# Residue changes in a three-helix minibinder against an Ixodes homeodomain-only protein

## Starting design and its predicted pose

The target was the homeodomain-only protein from Ixodes, a small helical protein of the homeodomain family; the sequence used may be one domain of it. The binder was a 67-residue minibinder.

Target sequence: MSVSAIHASLQPSYRLPMVQGFQEQSLESVFQRNKNPNVSDLIILAAEVGLPVEAVKVWFEHRLARWRQSQGLPANWRMVNQ

Starting design: PVPEIAAALRRDPGFLRRYLRQIAIVERRFRESEPGSPAGRVALRSLQNLLRMLALALPKAARDDQQ

The two are predicted to dock like this:
Amino acid sequence: MSVSAIHASLQPSYRLPMVQGFQEQSLESVFQRNKNPNVSDLIILAAEVGLPVEAVKVWFEHRLARWRQSQGLPANWRMVNQ
Amino acid sequence: PVPEIAAALRRDPGFLRRYLRQIAIVERRFRESEPGSPAGRVALRSLQNLLRMLALALPKAARDDQQ
Repeated sequence: MSVSAIHASLQPSYRLPMVQGFQEQSLESVFQRNKNPNVSDLIILAAEVGLPVEAVKVWFEHRLARWRQSQGLPANWRMVNQ
Repeated sequence: PVPEIAAALRRDPGFLRRYLRQIAIVERRFRESEPGSPAGRVALRSLQNLLRMLALALPKAARDDQQ
């Protein structure tokens, strides 16, 4: 069982990484196959695209939130136990 | 620069094994792509980045004395 590292969260523009075309293509391809990569997946993907691990994590959090919006769901993941 | 990942490669044999597996996967992806295709170019770039990081983790003497 994998441990999810990503909770959907819309990010303001200043927190989003600047990504080049190659980097964007690689990140998007992985997202299409695995919307919730685990920590090891993120570290290796960061090495593949040449970005800090934190930048990749922020990119996925934002991208997942955008994907949820396209599905008619609330953008941000929230746990409401009350 | 990117010393964190290089340090992990040196210190953690399990992570190194997983990393080498990813290199093999991406290399295969490149070999199986159409020549000149966008997918092939992305795979090549990923492979180059992975190999560059691995080279940074290698001992300095091993890189220096060949050519």

Every structure and every binding effect described here was computed, not measured in an experiment.

In the starting model, the binder's three helices met a largely nonpolar target surface edged with polar and charged groups. From helix 1, I5 rested on target A47. From helix 2, F15 covered target I43 and I44, Y19 reached A47, and Q22 hydrogen-bonded to target E48 while touching I44. R18 formed a salt bridge with target D41, whereas R29 lay near target R33, a pairing of like charges. From helix 3, V42 and R45 lay against target F22, S46 met E48, and L50 covered A47 and E48. The side chain of N49 hydrogen-bonded to the backbone of E48. This design was the first incumbent, the reference for each new design until another replaced it.

## 1. L50R

The change L50R replaced a leucine on helix 3 that lay against target A47 and E48. The modelled interface deteriorated severely, and the incumbent stayed. No reliable placement of the binder was predicted, so R50 could not be assigned contacts. A likely reason is that a long, charged side chain was a poor substitute for leucine beside the nonpolar A47, even with the acidic E48 close by.

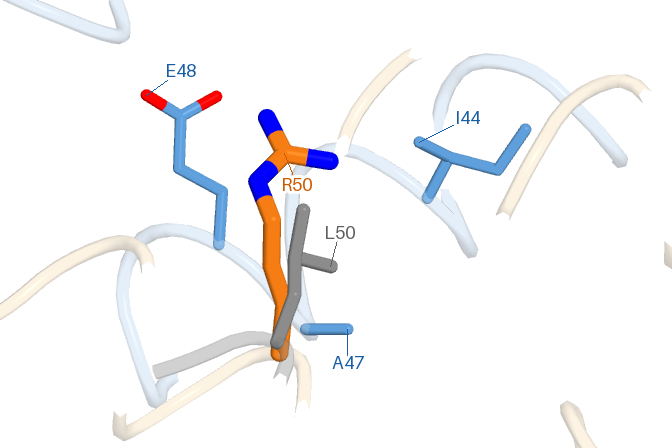
Close-up of L50R near target I44, A47 and E48, with the old side chain in gray, the new one in orange and the target's residues in blue. Each close-up shows one of several predicted models, with close polar atoms joined by dashes; the text goes by what most predictions agree on, which may be fewer bonds.

## 2. N49Q

The change N49Q addressed the neighbouring position on helix 3. N49 used its side chain to hydrogen-bond to the backbone of target E48, and it also rested against that residue. The new design scored far below the incumbent, which was kept. The model gave no dependable pose for Q49. Glutamine carries the same amide group on a longer side chain, so the extra length probably fitted this spot poorly.

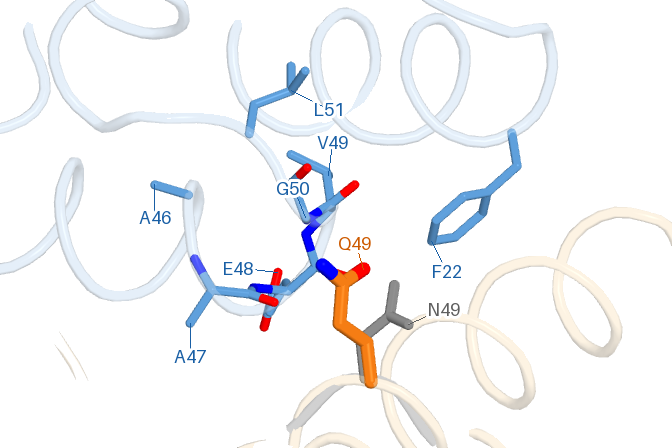
Close-up of N49Q, laid onto the earlier design's pose, near target residues including A47, E48 and G50.

## 3. R18F

On helix 2, R18F replaced the arginine that formed a salt bridge with target D41 and also touched I44. The change was predicted to be strongly deleterious, and R18 was retained. F18 had no trustworthy position against the target. Phenylalanine could still offer a nonpolar surface to I44, but it has no charge to pair with D41, which may account for the loss.

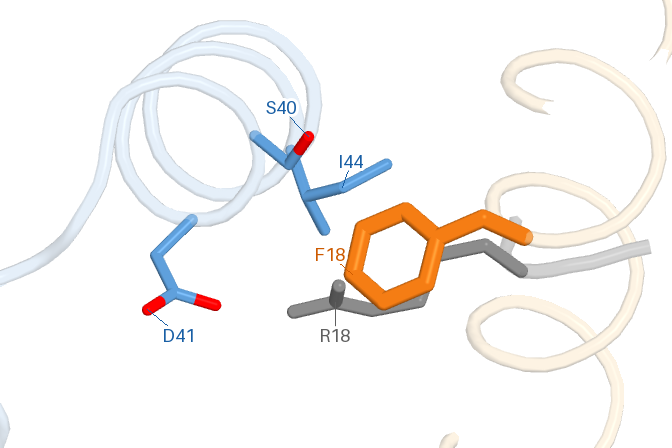
Close-up of R18F near target S40, D41 and I44.

## 4. N49D

The change N49D returned to the asparagine whose side chain hydrogen-bonded to the backbone of target E48. The design was expected to be a much weaker binder than the incumbent, so N49 remained. Its pose was too uncertain for contacts to be read. Aspartate is close to asparagine in size but negatively charged, and repulsion from the acidic E48 is a plausible cause.

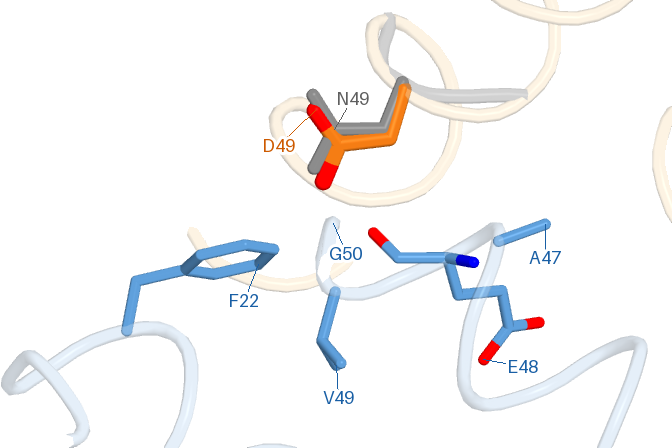
Close-up of N49D, laid onto the earlier design's pose, near target residues including F22, A47 and E48.

## 5. F15Y + R45Y

Two changes were made together. F15Y altered the helix 2 phenylalanine that covered target I43 and I44, and R45Y altered the helix 3 arginine that lay against target F22. Together they were predicted to be highly deleterious, and neither was carried forward. Neither tyrosine could be placed with confidence. The added hydroxyl at position 15 may have suited the two isoleucines poorly, but the pair does not show which change did the harm.

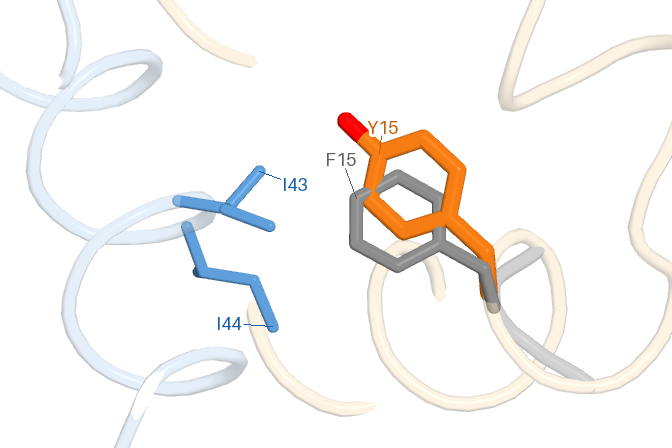
Close-up of F15Y, laid onto the earlier design's pose, near target I43 and I44.

## 6. L50N

In L50N, asparagine took the place of the leucine that rested on target A47 and E48. The modelled interface deteriorated by a wide margin, leaving the incumbent in place. N50 had no settled contacts. Asparagine is smaller and polar, so it probably gave A47 less nonpolar cover than leucine did.

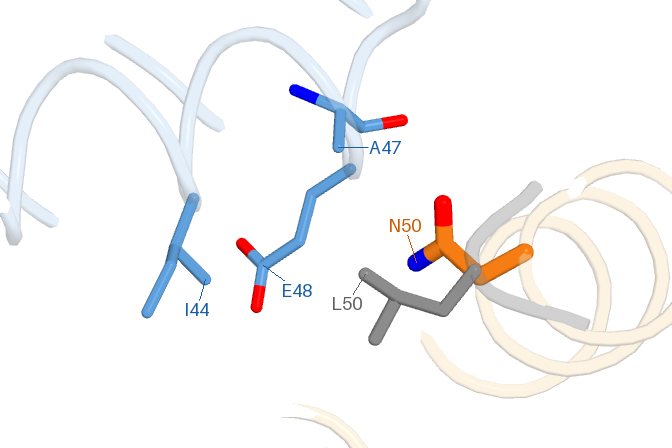
Close-up of L50N, laid onto the earlier design's pose, near target I44, A47 and E48.

## 7. L50F

The change L50F kept a nonpolar residue opposite target A47 and E48 but made it larger and aromatic. This design, too, scored far below the incumbent, and L50 was kept. The prediction did not fix F50 in a credible position. Since the nonpolar character was preserved, the bulk of the ring is the likelier problem.

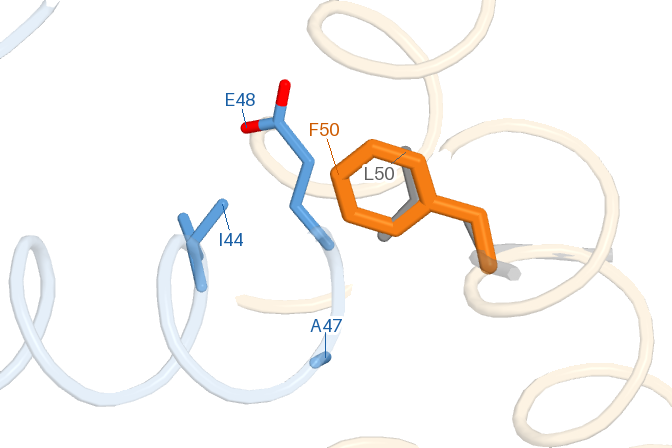
Close-up of L50F near target I44, A47 and E48.

## 8. F15N + S46E

This design joined F15N, at the helix 2 residue covering target I43 and I44, with S46E, at the helix 3 serine that touched target E48. It was expected to be a far weaker binder, and both changes were dropped. No firm pose emerged for either new side chain. Asparagine offers little nonpolar surface to the isoleucines, and a glutamate near E48 brings like charges together. Either could have contributed, and the trial cannot separate them.

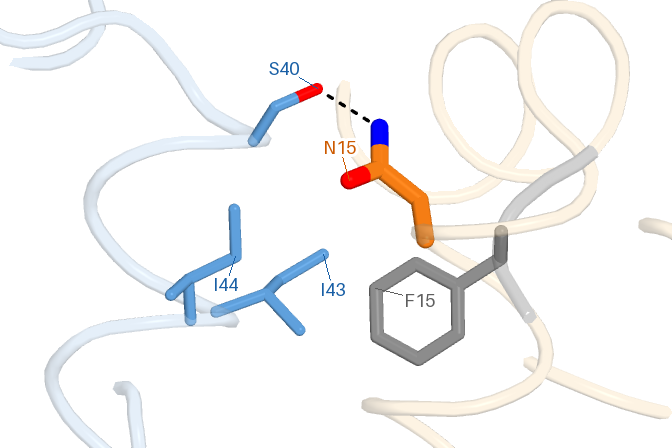
Close-up of F15N near target S40, I43 and I44.

## 9. N49L + L50V

Two adjacent helix 3 residues changed at once: N49L at the side chain hydrogen-bonded to the backbone of target E48, and L50V at the leucine resting on A47 and E48. The combination was predicted to be severely deleterious, and the incumbent was unchanged. The binder's placement was again unreliable. Leucine at 49 cannot make the asparagine's hydrogen bond, which may have mattered, although the share due to L50V was not resolved here.

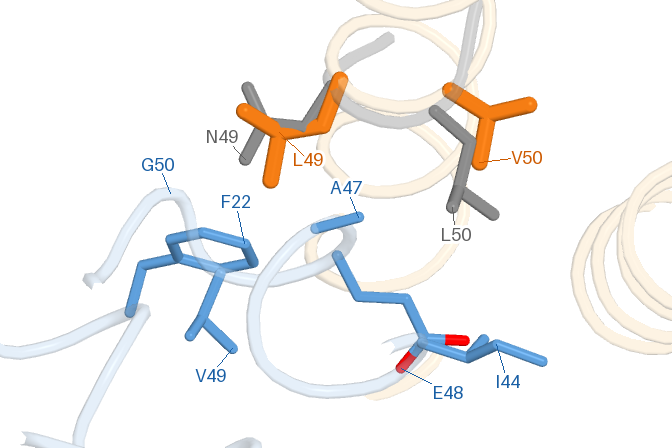
Close-up of N49L and L50V, laid onto the earlier design's pose, near target residues including A47, E48 and G50.

## 10. R45I + R63E

The change R45I replaced the helix 3 arginine lying against target F22. R63E, further along the same helix, altered a residue with no steady target contact. The pair was predicted to be neutral, and the incumbent was retained. I45 still lay against F22, while E63 remained without a steady contact. Isoleucine is nonpolar and can cover an aromatic ring, which fits the small effect.

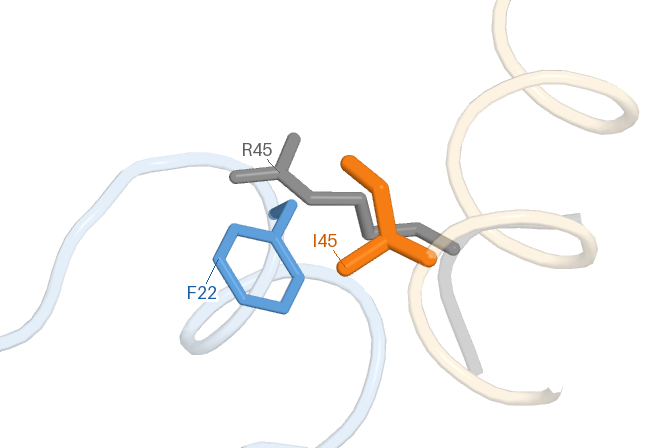
Close-up of R45I near target F22.

## 11. V42I

The change V42I lengthened a nonpolar side chain on helix 3 that touched target F22. The modelled interface improved, and V42I was carried forward in a new incumbent. I42 kept its contact with F22 and added one with target Q25. The likely reason is simple: isoleucine is slightly larger than valine and covers more of the target.

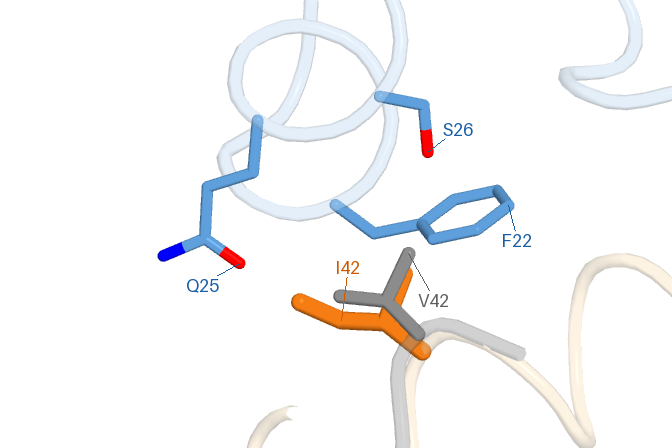
Close-up of V42I near target F22, Q25 and S26.

## 12. I42V + R45A

This design combined I42V, which restored valine at the position touching target F22 and Q25, with R45A, which shortened the arginine against F22. It scored below the incumbent, so I42 and R45 both stayed. V42 still met F22 and Q25, and A45 still met F22, but I5 on helix 1 lost its contact with target V53. Both new side chains were smaller, and reduced cover around F22 is a reasonable inference, with no way to divide the effect between them.

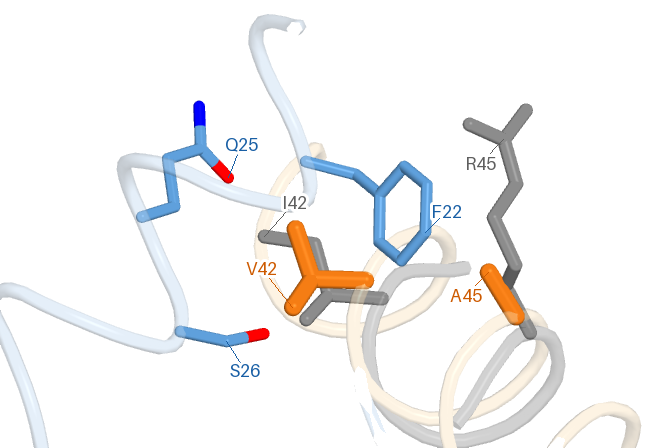
Close-up of I42V and R45A near target F22, Q25 and S26.

## 13. V26Y + S46K

The change V26Y was made on helix 2, where valine made only marginal contact with target E48. S46K was made on helix 3, where serine rested against the same glutamate. The paired design was expected to be a stronger binder and became the incumbent with both changes. Y26 hydrogen-bonded to E48 and lay against it, while K46 hydrogen-bonded to target S26. The binder's first residue, P1, gained contacts with A46, A47 and V53, as I5 gave up those with I43, A47 and V53. Tyrosine's larger, hydrogen-bonding side chain probably helped at E48, but the two changes were never tested apart.

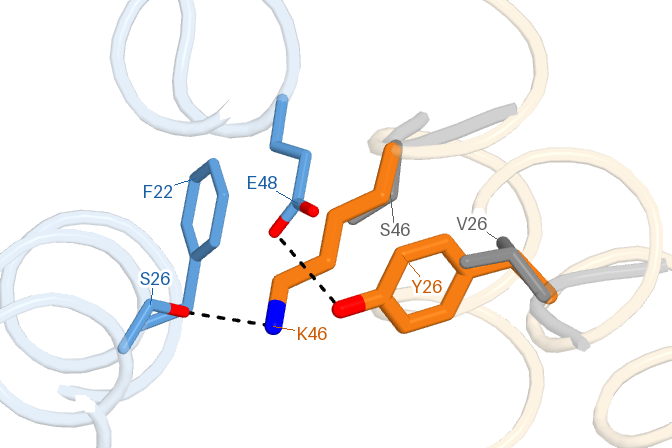
Close-up of V26Y and S46K, with the old binder laid onto the new pose, near target F22, S26 and E48.

## 14. L50V

Here L50V was made alone, at the leucine that still covered target A47 and E48. The change was predicted to be deleterious, though less drastically than the other replacements at this position, and leucine was kept. V50 touched the same two target residues. Elsewhere, R18 gained a contact with I44 and P1 lost one with V53. Valine is smaller than leucine, so it may have filled the same space less fully.

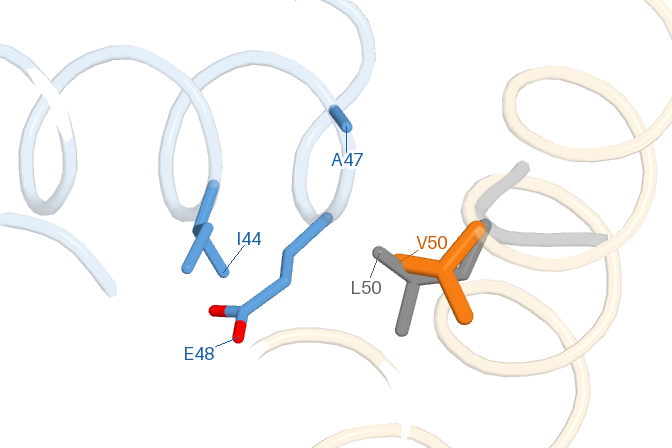
Close-up of L50V near target I44, A47 and E48.

## 15. P38R + D65A

The changes P38R, near the start of helix 3, and D65A, near its end, both fell at residues without steady target contact. The modelled interface improved, and both were carried forward in a new incumbent. R38 came only lightly against target F22 and Q25, and A65 made no steady contact. These contacts do not explain the gain well, and it cannot be assigned to either change.

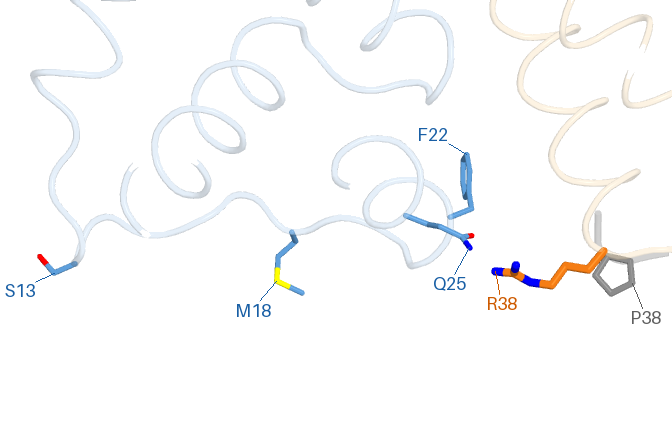
Close-up of P38R near target S13, M18, F22 and Q25.

## 16. Y19E + N49Q

This design joined Y19E, at the helix 2 tyrosine resting on target A47, with N49Q, at the asparagine whose side chain hydrogen-bonded to the backbone of E48. It was predicted to be a far weaker binder, and neither change was kept. The model could not place E19 or Q49 convincingly. A charged glutamate is a poor match for the nonpolar A47, and N49Q had already scored far below an earlier incumbent by itself, so Y19E cannot be judged separately.

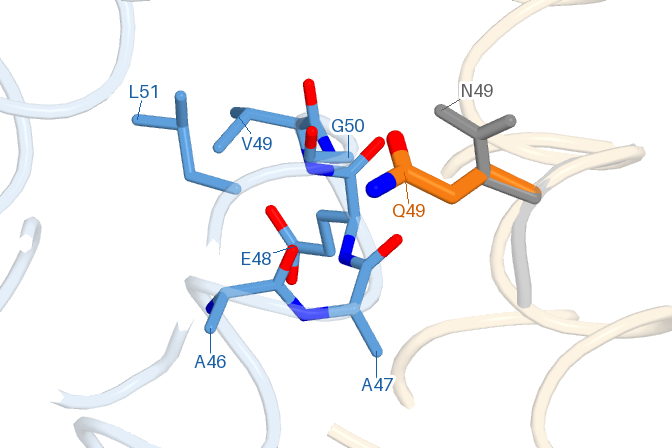
Close-up of N49Q, laid onto the earlier design's pose, near target residues including A47, E48 and G50.

## 17. R45I + Q66A

The change R45I again replaced the arginine against target F22, this time with Q66A, at a residue near the end of helix 3 that made no steady target contact. The design scored level with the incumbent, which was kept. I45 lay against F22 as arginine had, and A66 stayed clear of the target. The preserved contact is consistent with a neutral effect.

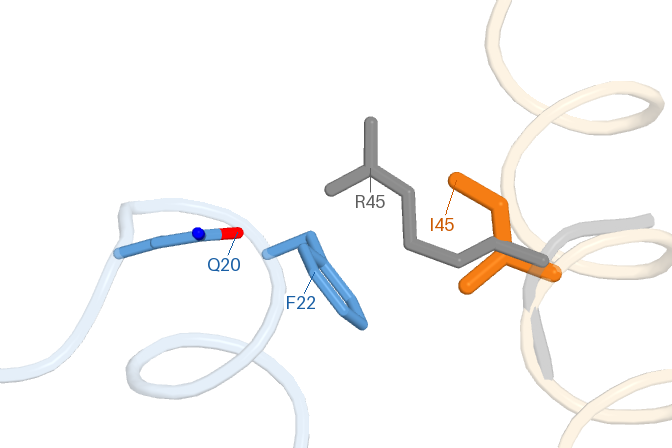
Close-up of R45I near target Q20 and F22.

## 18. L20R

The change L20R placed a charged residue on helix 2, where leucine had no steady contact with the target. The design was expected to be a much weaker binder, and L20 was retained. R20 made no steady target contact either, so the interface does not explain the result. One possibility is that the nonpolar leucine supported the binder's own fold.

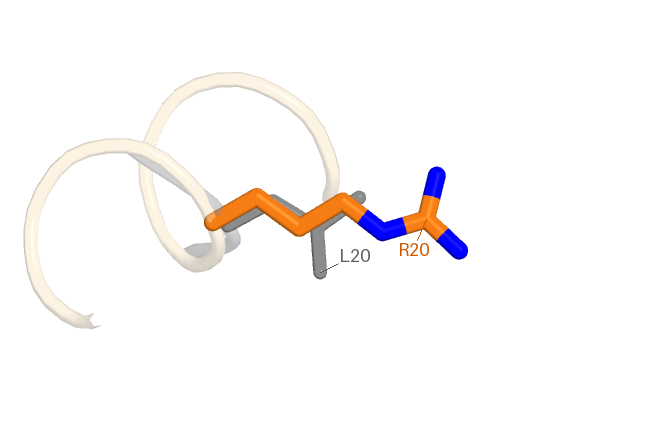
Close-up of L20R, where no target residue is close enough to be drawn.

## Final design

The best design overall was the incumbent from trial 15, carrying V26Y, P38R, V42I, S46K and D65A. It scored far above the starting design, and its predicted pose was confident.

Final design: PVPEIAAALRRDPGFLRRYLRQIAIYERRFRESEPGSRAGRIALRKLQNLLRMLALALPKAARDAQQ

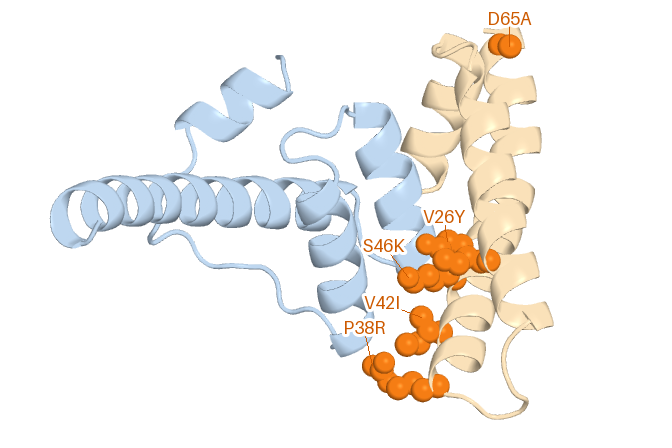
The whole final complex, with the target in pale blue, the binder in pale orange and the side chains that differ from the start shown as orange spheres.

## What this target wants from a binder

The predictions favor a nonpolar centre with precise polar contacts around it. At position 50, against target A47 and E48, leucine was preferred: arginine, asparagine and phenylalanine were all far worse, and valine was worse by a smaller margin. At position 49, asparagine was favored for its side-chain hydrogen bond to the backbone of E48. Both glutamine and aspartate failed alone, so neither added length nor negative charge was tolerated.

Around target F22, isoleucine at 42 was favored over valine. Position 45 was more permissive, since arginine and isoleucine performed alike; alanine and tyrosine appeared only in poorer designs that carried a second change.

On helix 2, phenylalanine at 15 suited target I43 and I44, and tyrosine at 19 suited A47, though their replacements were tested only in combinations. Arginine at 18 was preferred to phenylalanine, yet its early salt bridge with D41 was not among the final model's contacts. Tyrosine at 26 and lysine at 46 improved the prediction as a pair, through contacts with E48 and S26.

The predictions advise against altering L50 or N49, and against adding acidic groups near E48, where N49D was harmful alone and S46E was part of a failed pair. They also caution against charging L20, which mattered without touching the target.